# Mutating a minibinder against Invasion protein B

The binder covers a mostly β-strand surface of Invasion protein B, from sulfur-oxidizing symbionts. One target strand offers its backbone for pairing, flanked by hydrophobic patches and several lysines and arginines. All structures and binding effects here are computed predictions, not experimental results.

Target: MEKINTMRAIHILKRLRYLSMSFFVAAGLYSTTAVAQQQGEVTVNEGHGDWRVTCNKVTREQAETTQCVMSQTQKRKDSEKVLLGVHVVPTAGGKIAGRIRLPLGVSLKDGVTLRIDDTEPFAALAYRTCLPNGCMVPFQFDSDTVTRLKEGGVLKLSLVSVNNKKFGFAVSLKGFTAANARVKELMGVE

Starting binder: MFFYDFFGFFSREELIEMLRAYKNGGANIFEKDDYIIALPSFIDDDLDPDNEDDVEDFLRRFFRR

Predicted complex (target, then binder):
């Protein structure tokens, strides 16, 4: 009887030590919550026409790097919900990569068509995935396409909703050249 | 896969009326038949839809070169 009670008491104490360690760790780690505040720090936030350049410090596996992006966000005016997000990074050789975020309720099979001003479409993009905050469309464009974007006024997006409505977004290219050059400078991209 | 060029579906006069509705009523999503267009939510609050230069800038900036 005593041996069994002692063994059960030891197991209970181990659980209490675990809970006590959790409390002590939580109390001790609440002085370490300040460490987490230093990750993701915004170092650049500037406008270039209708584009915004944003940079953050990112700590990954004890290495600190800076990540920069140029973006344009459009919202539903009456609700402030995001309708469109375009995020672009320059890549080597005068290219770009990025993603478009679009609302839920889109026809996945029809994809997204891109054109610059009134020119013929230059891209038809597929949706990669939909998350609670929108459907994601990745892209990579070569230097010739980037030159056309720098010379253009409007990037026009066309897509289809699940109820077969045809949606259009007009993405301004005002400040695209300046934003692109600025991100290249900040990231050291040729 | 080719999609329709529906940006030409909205006339200049319709786009101006949409701009007025946007400035007066704060709505930026407009429908005509099966076509829906969203005006950019960052159109300048001081844009005057009765000023011809402001309208020309808007149309050039968002709908043609």
């Amino acid at each position: 009887m005593e041996k069994i009670n002692t063994m059960r008491a030891i197991h209970i104490l181990k659980r209490l030590r675990y809970l006590s360690m959790s409390f002590f760790v939580a109390a001790g780690l609440y002085s370490t919550t300040a460490v987490a505040q230093q990750q993701g720090e915004v170092t650049v936030n500037e406008g270039h026409g209708d584009w915004r350049v944003t940079c953050n410090k990112v700590t990954r596996e004890q290495a600190e790097t800076t990540q920069c992006v140029m973006s344009q966000t459009q919202k539903r005016k009456d609700s402030e919900k995001v309708l469109l997000g375009v995020h672009v990074v320059p890549t080597a050789g005068g290219k770009i990569a990025g993603r478009i975020r679009l609302p839920l309720g889109v026809s996945l099979k029809d994809g997204v068509t891109l054109r610059i001003d009134d020119t013929e479409p230059f891209a038809a993009l597929a949706y990669r995935t939909c998350l609670p905050n929108g459907c994601m469309v990745p892209f990579q464009f070569d230097s010739d396409t980037v030159t056309r974007l720098k010379e253009g006024g409007v990037l026009k997006l066309s897509l289809v909703s699940v109820n077969n409505k045809k949606f259009g977004f007009a993405v301004s290219l005002k400040g695209f050249t300046a934003a692109n050059a600025r991100v290249k400078e900040l990231m050291g991209v040729e | 896969m080719f999609f329709y060029d529906f940006f030409g579906f909205f006339s200049r006069e319709e786009l101006i009326e949409m701009l007025r509705a946007y400035k007066n009523g704060g709505a930026n999503i407009f429908e005509k038949d099966d076509y829906i267009i969203a005006l950019p939510s960052f159109i300048d609050d001081d844009l005057d839809p009765d000023n011809e230069d402001d309208v020309e800038d808007f149309l050039r900036r968002f709908f043609r070169r």

Each variant is compared with the parent, the best design so far. Mutations are always in the binder, and the residues they contact belong to the target.

## Y4F, A38V, F62Y

What happens when loop, strand and helix change together? Loop residue Tyr4 has no steady contact, strand residue Ala38 pairs with Gly168 and touches Phe169, and helix residue Phe62 rests on Ser172.

Predicted binding is about the same, so the parent stays. Val38 adds a backbone hydrogen bond to Ala170, Tyr62 lies on Val154 and Ala170, and Phe4 grazes the surface. Packing lost by binder Phe3 and Phe7 may offset these gains.

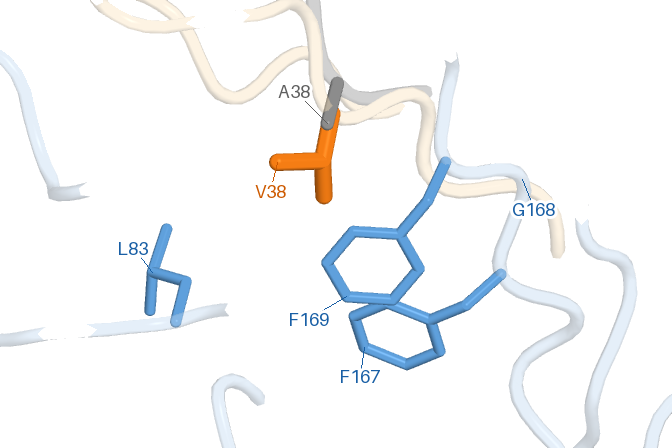
A38V near target Gly168 and Phe169, with the old side chain (gray) overlaid on the new (orange) and target residues in blue. Dashes in these pictures mark polar contacts in a single prediction; the text follows the consensus of the predictions, so the two can differ.

## P40G, R61H, F62L

How do glycine, histidine and leucine compare here? Pro40 touches Gln74, Arg61 forms a salt bridge with Asp50, and Phe62 rests on Ser172.

The variant is expected to be a weaker binder. Its placement is uncertain, but a looser loop or a lost charge pair could contribute.

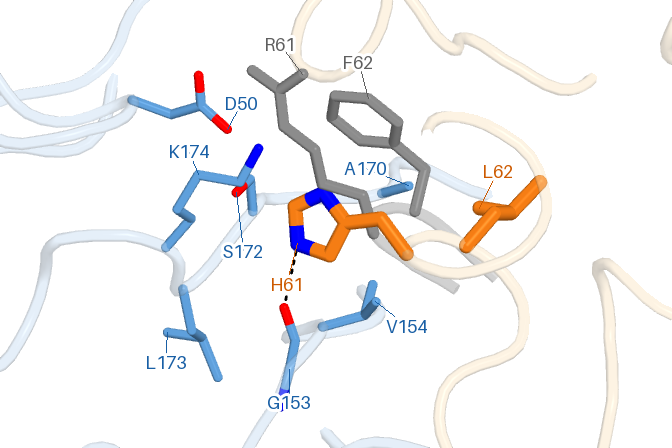
R61H and F62L near target Asp50, Ser172 and Lys174.

## F3M, D5A, I36T

What do these three positions contribute? Phe3 covers Thr113, Ser158 and Val160, while Asp5 brushes Arg115. Ile36 lies against Lys165 and Phe167, its backbone pairing with Lys166 and Gly168.

Together the mutations are predicted to destabilize the complex greatly. No reliable pose emerges; reduced hydrophobic surface at 3 and 36 is one possible cause.

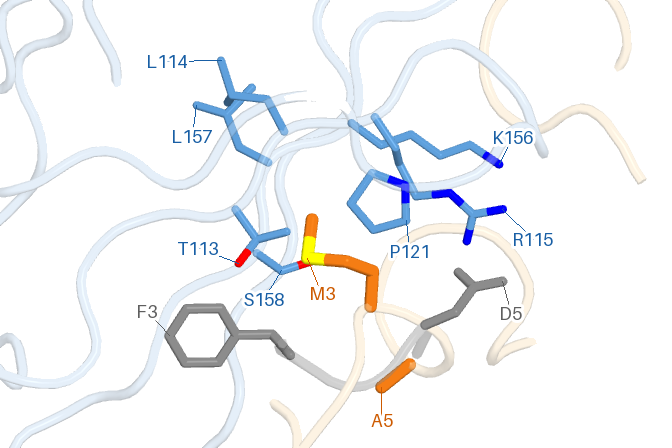
F3M and D5A on the parent's pose, near target Thr113, Arg115 and Ser158.

## F7Y, F42L, F62R

What follows from replacing three phenylalanines? Phe7 contacts Lys156 and Gly168 through Ala170, Phe42 contacts Asp50, Gln72 and Gln74, and Phe62 touches Ser172.

A much weaker binder is expected, with no dependable placement. Arg62 might sit poorly near the target's lysines, though its effect is not isolated.

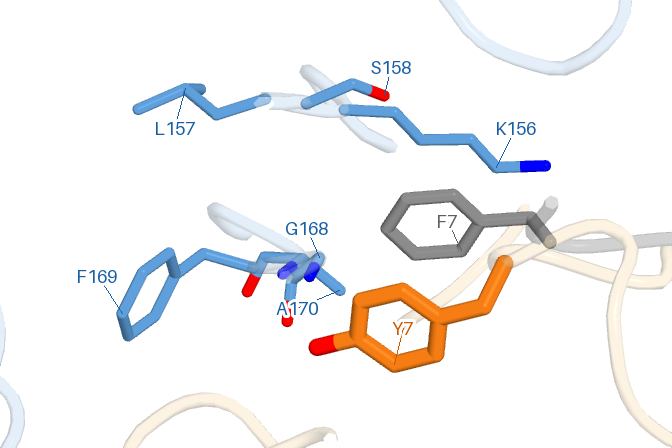
F7Y on the parent's pose, near target Lys156, Phe169 and Ala170.

## D5E, I29T, A38K, F42N

How does the interface respond to more polar side chains? Asp5 brushes Arg115, Ile29 meets Arg76 and Leu83, Ala38 adjoins Phe169, and Phe42 covers Asp50, Gln72 and Gln74.

The prediction is strong destabilization, and the binder cannot be placed reliably. Lysine at 38 may force a charge against hydrophobic Phe169.

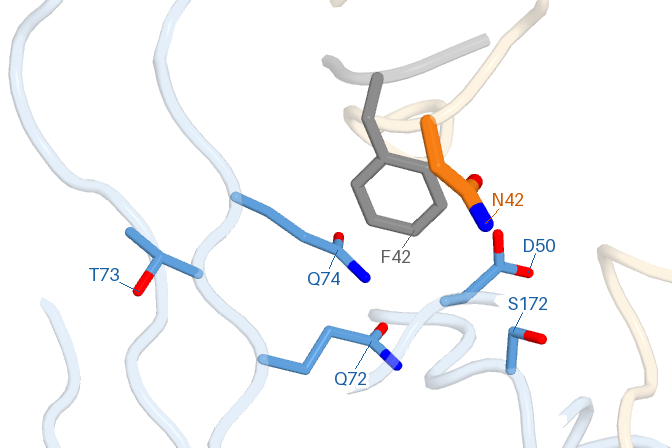
F42N on the parent's pose, near target Asp50, Gln72 and Gln74.

## Y4F, F7Y, F9K, F62Y

What do these earlier mutations do alongside F9K? Tyr4 and Phe9 lack steady contacts, Phe7 lies on Lys156 and Gly168 through Ala170, and Phe62 meets Ser172.

This variant is expected to be a stronger binder and becomes the parent. Phe4 settles against Ser158, Leu159, Val160 and Lys166, and Tyr62 against Val154 and Ala170. Tyr7 and Lys9 make no steady contact, while binder Met1 gains packing. Because Y4F and F62Y also appeared in a neutral variant, the benefit probably depends on the combination rearranging the N-terminal loop.

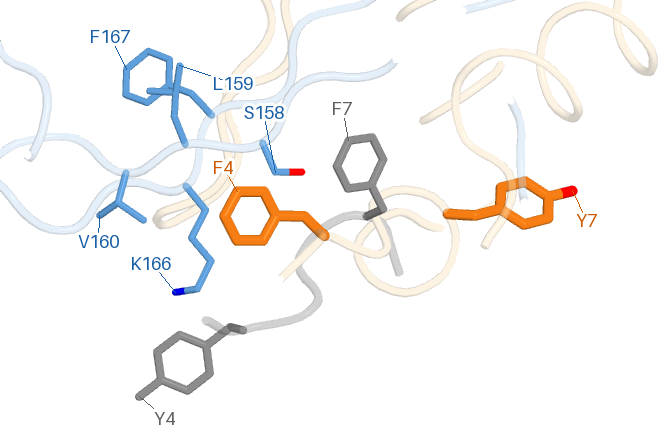
Y4F and F7Y, with the old binder overlaid on the new pose, near target Ser158, Val160 and Lys166.

## F6V, N24K, I37L, A38V

What happens when side chains around the paired strand change shape? Phe6 covers Phe167 and Gly168, Ile37 skims Gly168, and Ala38 pairs with it. Helix residue Asn24 has no steady contact.

The set is predicted to stabilize the complex, and all of it is carried forward. Val6 reaches Lys166 too, Leu37 packs against Gly168, Val38 preserves the pairing, and Lys24 stays clear. Binder Asp5 now forms a salt bridge with Arg115, and binder Tyr7 hydrogen-bonds to Phe169's backbone. The smaller residue at 6 may let the loop settle closer.

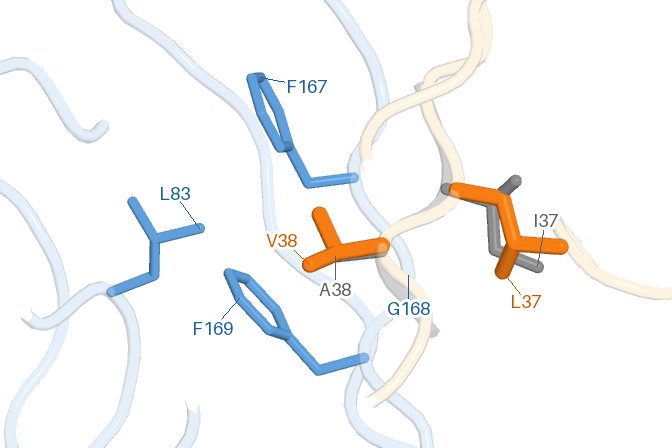
A38V and I37L near target Phe167, Gly168 and Phe169.

## N28V, I36E, R61D

How do changes of polarity and charge fare? Asn28 hydrogen-bonds to the backbone of Lys75 and Lys77, Ile36 lies against Lys165 and Phe167, and Arg61 pairs with Asp50.

The expected result is a far weaker binder without a reliable pose. Valine cannot make side-chain hydrogen bonds, glutamate suits an aromatic neighbour poorly, and Asp61 could repel target Asp50.

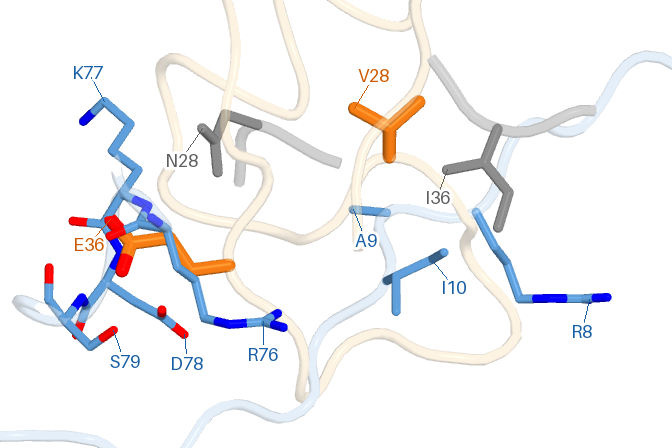
I36E and N28V on the parent's pose, with target Arg8 to Ile10 and Arg76 to Ser79.

## L15I, G26E, F42Q

What does glutamine do in place of a ring? Phe42 covers Asp50, Gln72, Gln74 and Ser172. Gly26 skims Lys77 and Asp78, and helix residue Leu15 has no steady contact.

A stronger binder is predicted, and it becomes the parent. Gln42 still touches Asp50 and Gln72 and hydrogen-bonds to Thr73's backbone, while binder Arg61 gains hydrogen bonds to Gly153 and Ser172. Ile15 and Glu26 add no contacts. An amide long enough to reach the backbone plausibly suits this polar patch, although F42Q is not tested alone.

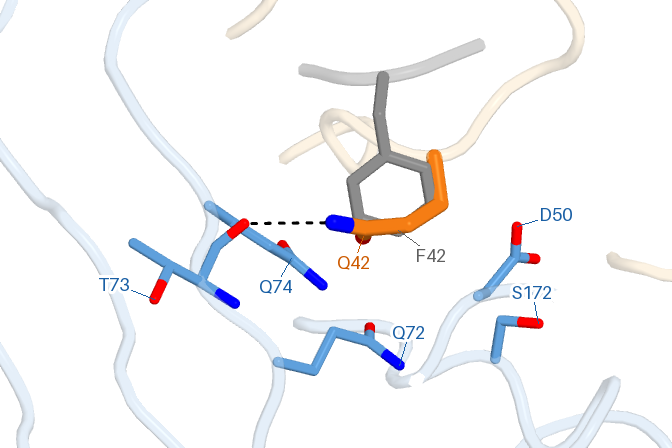
F42Q near target Asp50, Gln72 and Thr73.

## F4D, V38I, S41R, Y62F

What if charges enter the loops while two other residues change subtly? Phe4 covers Ser158 through Val160 and Lys166, Val38 meets Phe169, Ser41 hydrogen-bonds to Lys75's backbone, and Tyr62 touches Val154, Ala170 and Lys156.

These mutations are predicted to destabilize the complex substantially. The binder shifts, Asp4 loses its contacts, and the hydrogen bonds at 41 and 62 disappear. Ile38's added packing on Phe167 apparently cannot compensate.

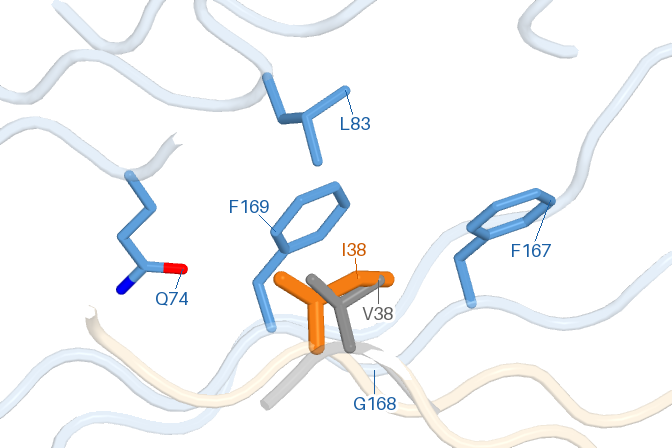
V38I near target Leu83, Phe167 and Phe169.

## Y7F, D34G, Q42F, L47F

How do three phenylalanines and a glycine perform? Tyr7 hydrogen-bonds to the backbone of Phe169 and Ala170, Asp34 forms a salt bridge with Lys166, and Gln42 bonds to Thr73. Leu47 has no steady contact.

The variant is expected to be a much weaker binder. Phe7 and Phe42 pack well but lose those hydrogen bonds, Gly34 keeps only backbone pairing, and Phe47 stays clear. Packing seems not to replace the polar contacts.

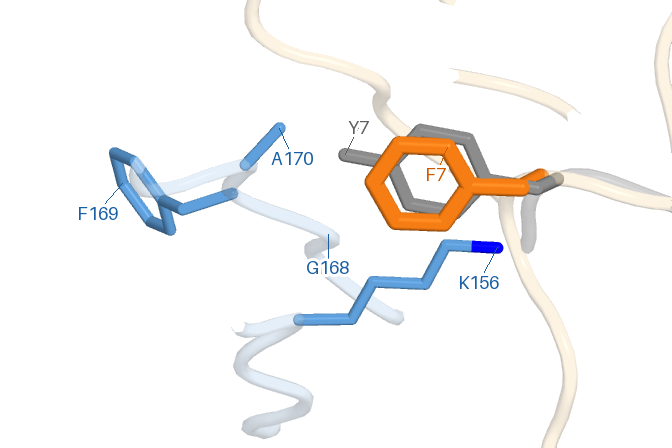
Y7F near target Lys156, Phe169 and Ala170.

## F2A, D5E, V38L, Y62V

How much does side-chain size matter? Phe2's backbone bonds to Thr113, Asp5 pairs with Arg115, Val38 meets Phe169, and Tyr62 touches Val154, Ala170 and Lys156.

Marked destabilization is predicted. Ala2 and Val62 only graze the target, and Glu5 loses the salt bridge despite keeping its charge. Leu38 newly reaches Leu83, but the losses probably outweigh that.

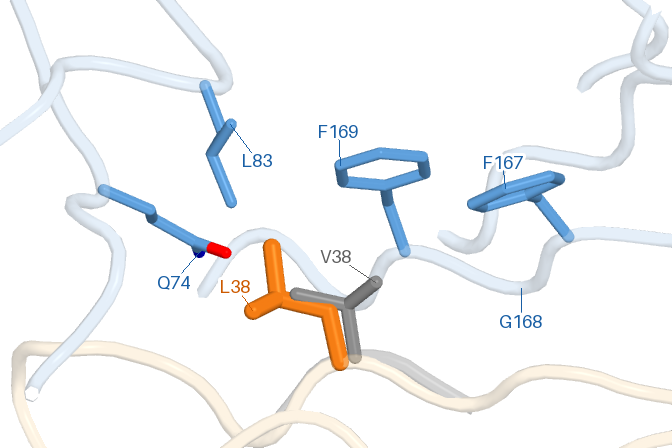
V38L near target Leu83, Phe167 and Phe169.

## I15L, D34G, S41D, Q42F

What do D34G and Q42F do in different company? Asp34 pairs with Lys166, Ser41 and Gln42 bond to the backbone of Lys75 and Thr73 respectively, and Ile15 has no steady contact.

Again, a far weaker binder is expected. Asp41 keeps its hydrogen bond and adds packing, and Leu15 stays clear, but the Lys166 salt bridge and Thr73 bond vanish. The repeat implicates D34G, Q42F or both.

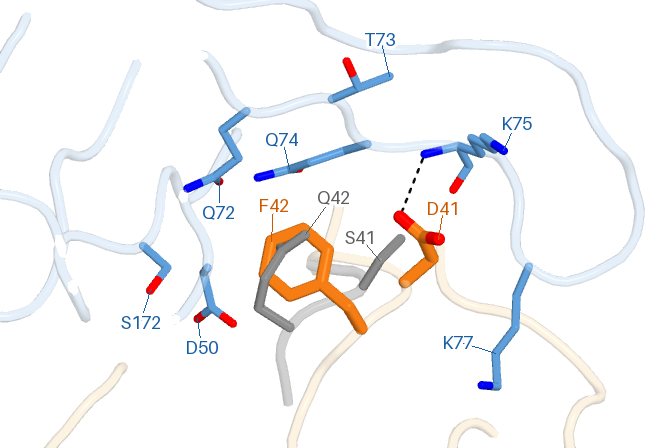
Q42F and S41D, with the old binder overlaid on the new pose, near target Gln72 to Lys75.

## F2Y, L37N, S41Y

Where do two tyrosines and an asparagine lead? Phe2 bonds to Thr113, Leu37 skims Gly168, and Ser41 bonds to Lys75.

They are predicted to destabilize the complex severely. The binder shifts and both hydrogen bonds are lost, while Asn37 still skims Gly168. Tyr41 may be too bulky for serine's place.

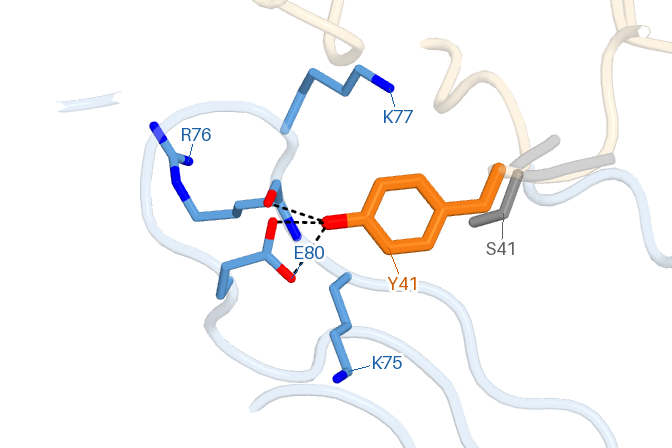
S41Y, with the old binder overlaid on the new pose, near target Lys75 to Lys77.

## F3Y, E26D, A27V, V38I

What comes of four conservative mutations? Phe3 rests on Arg115 and Pro121, Glu26 and Ala27 skim Lys77, and Val38 pairs with Gly168 beside Phe169.

This variant is expected to be a much weaker binder. With no reliable pose, contacts cannot explain why.

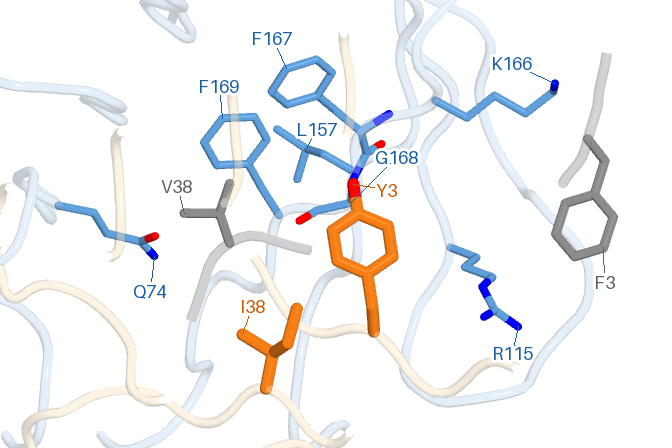
V38I and F3Y on the parent's pose, near target Arg115, Phe167 and Phe169.

## What the predictions favor

The best design carries Y4F, F6V, F7Y, F9K, L15I, N24K, G26E, I37L, A38V, F42Q and F62Y. It is expected to be a much stronger binder than the start, and its modelled interface is confident.

Final binder: MFFFDVYGKFSREEIIEMLRAYKKGEANIFEKDDYILVLPSQIDDDLDPDNEDDVEDFLRRYFRR

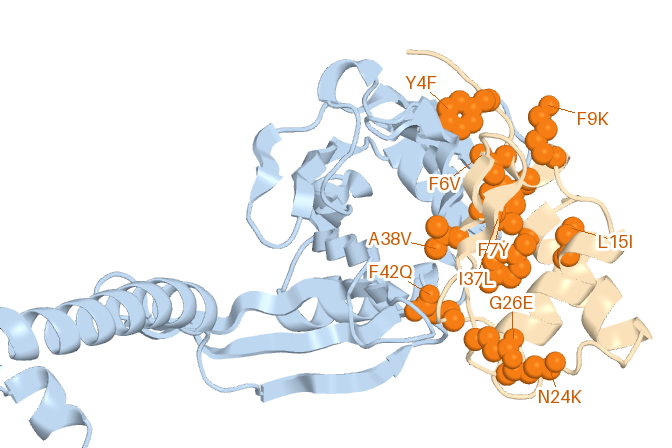
The final complex, with the target pale blue, the binder pale orange and changed side chains as orange spheres.

Because mutations came in groups, individual preferences are inferences. The predictions favor a binder strand pairing with target Lys166 and Gly168, with hydrophobic Ile36 and compact Val38 against target Phe167 and Phe169. Around it, they favor binder Phe4 on target Ser158 through Val160, a small hydrophobic residue at 6, and tyrosines at 7 and 62 beside target Ala170.

At the edges, they favor binder Asp5 and Asp34 opposite target Arg115 and Lys166, and Arg61 near target Ser172. Binder Asn28, Ser41 and Gln42 supply hydrogen bonds to the target backbone between Thr73 and Lys77.

The variants predicted to fare badly suggest avoiding charge at binder positions 4, 36 and 38, anything larger than valine at 38, bulky residues at 41, and trading these polar contacts for extra packing.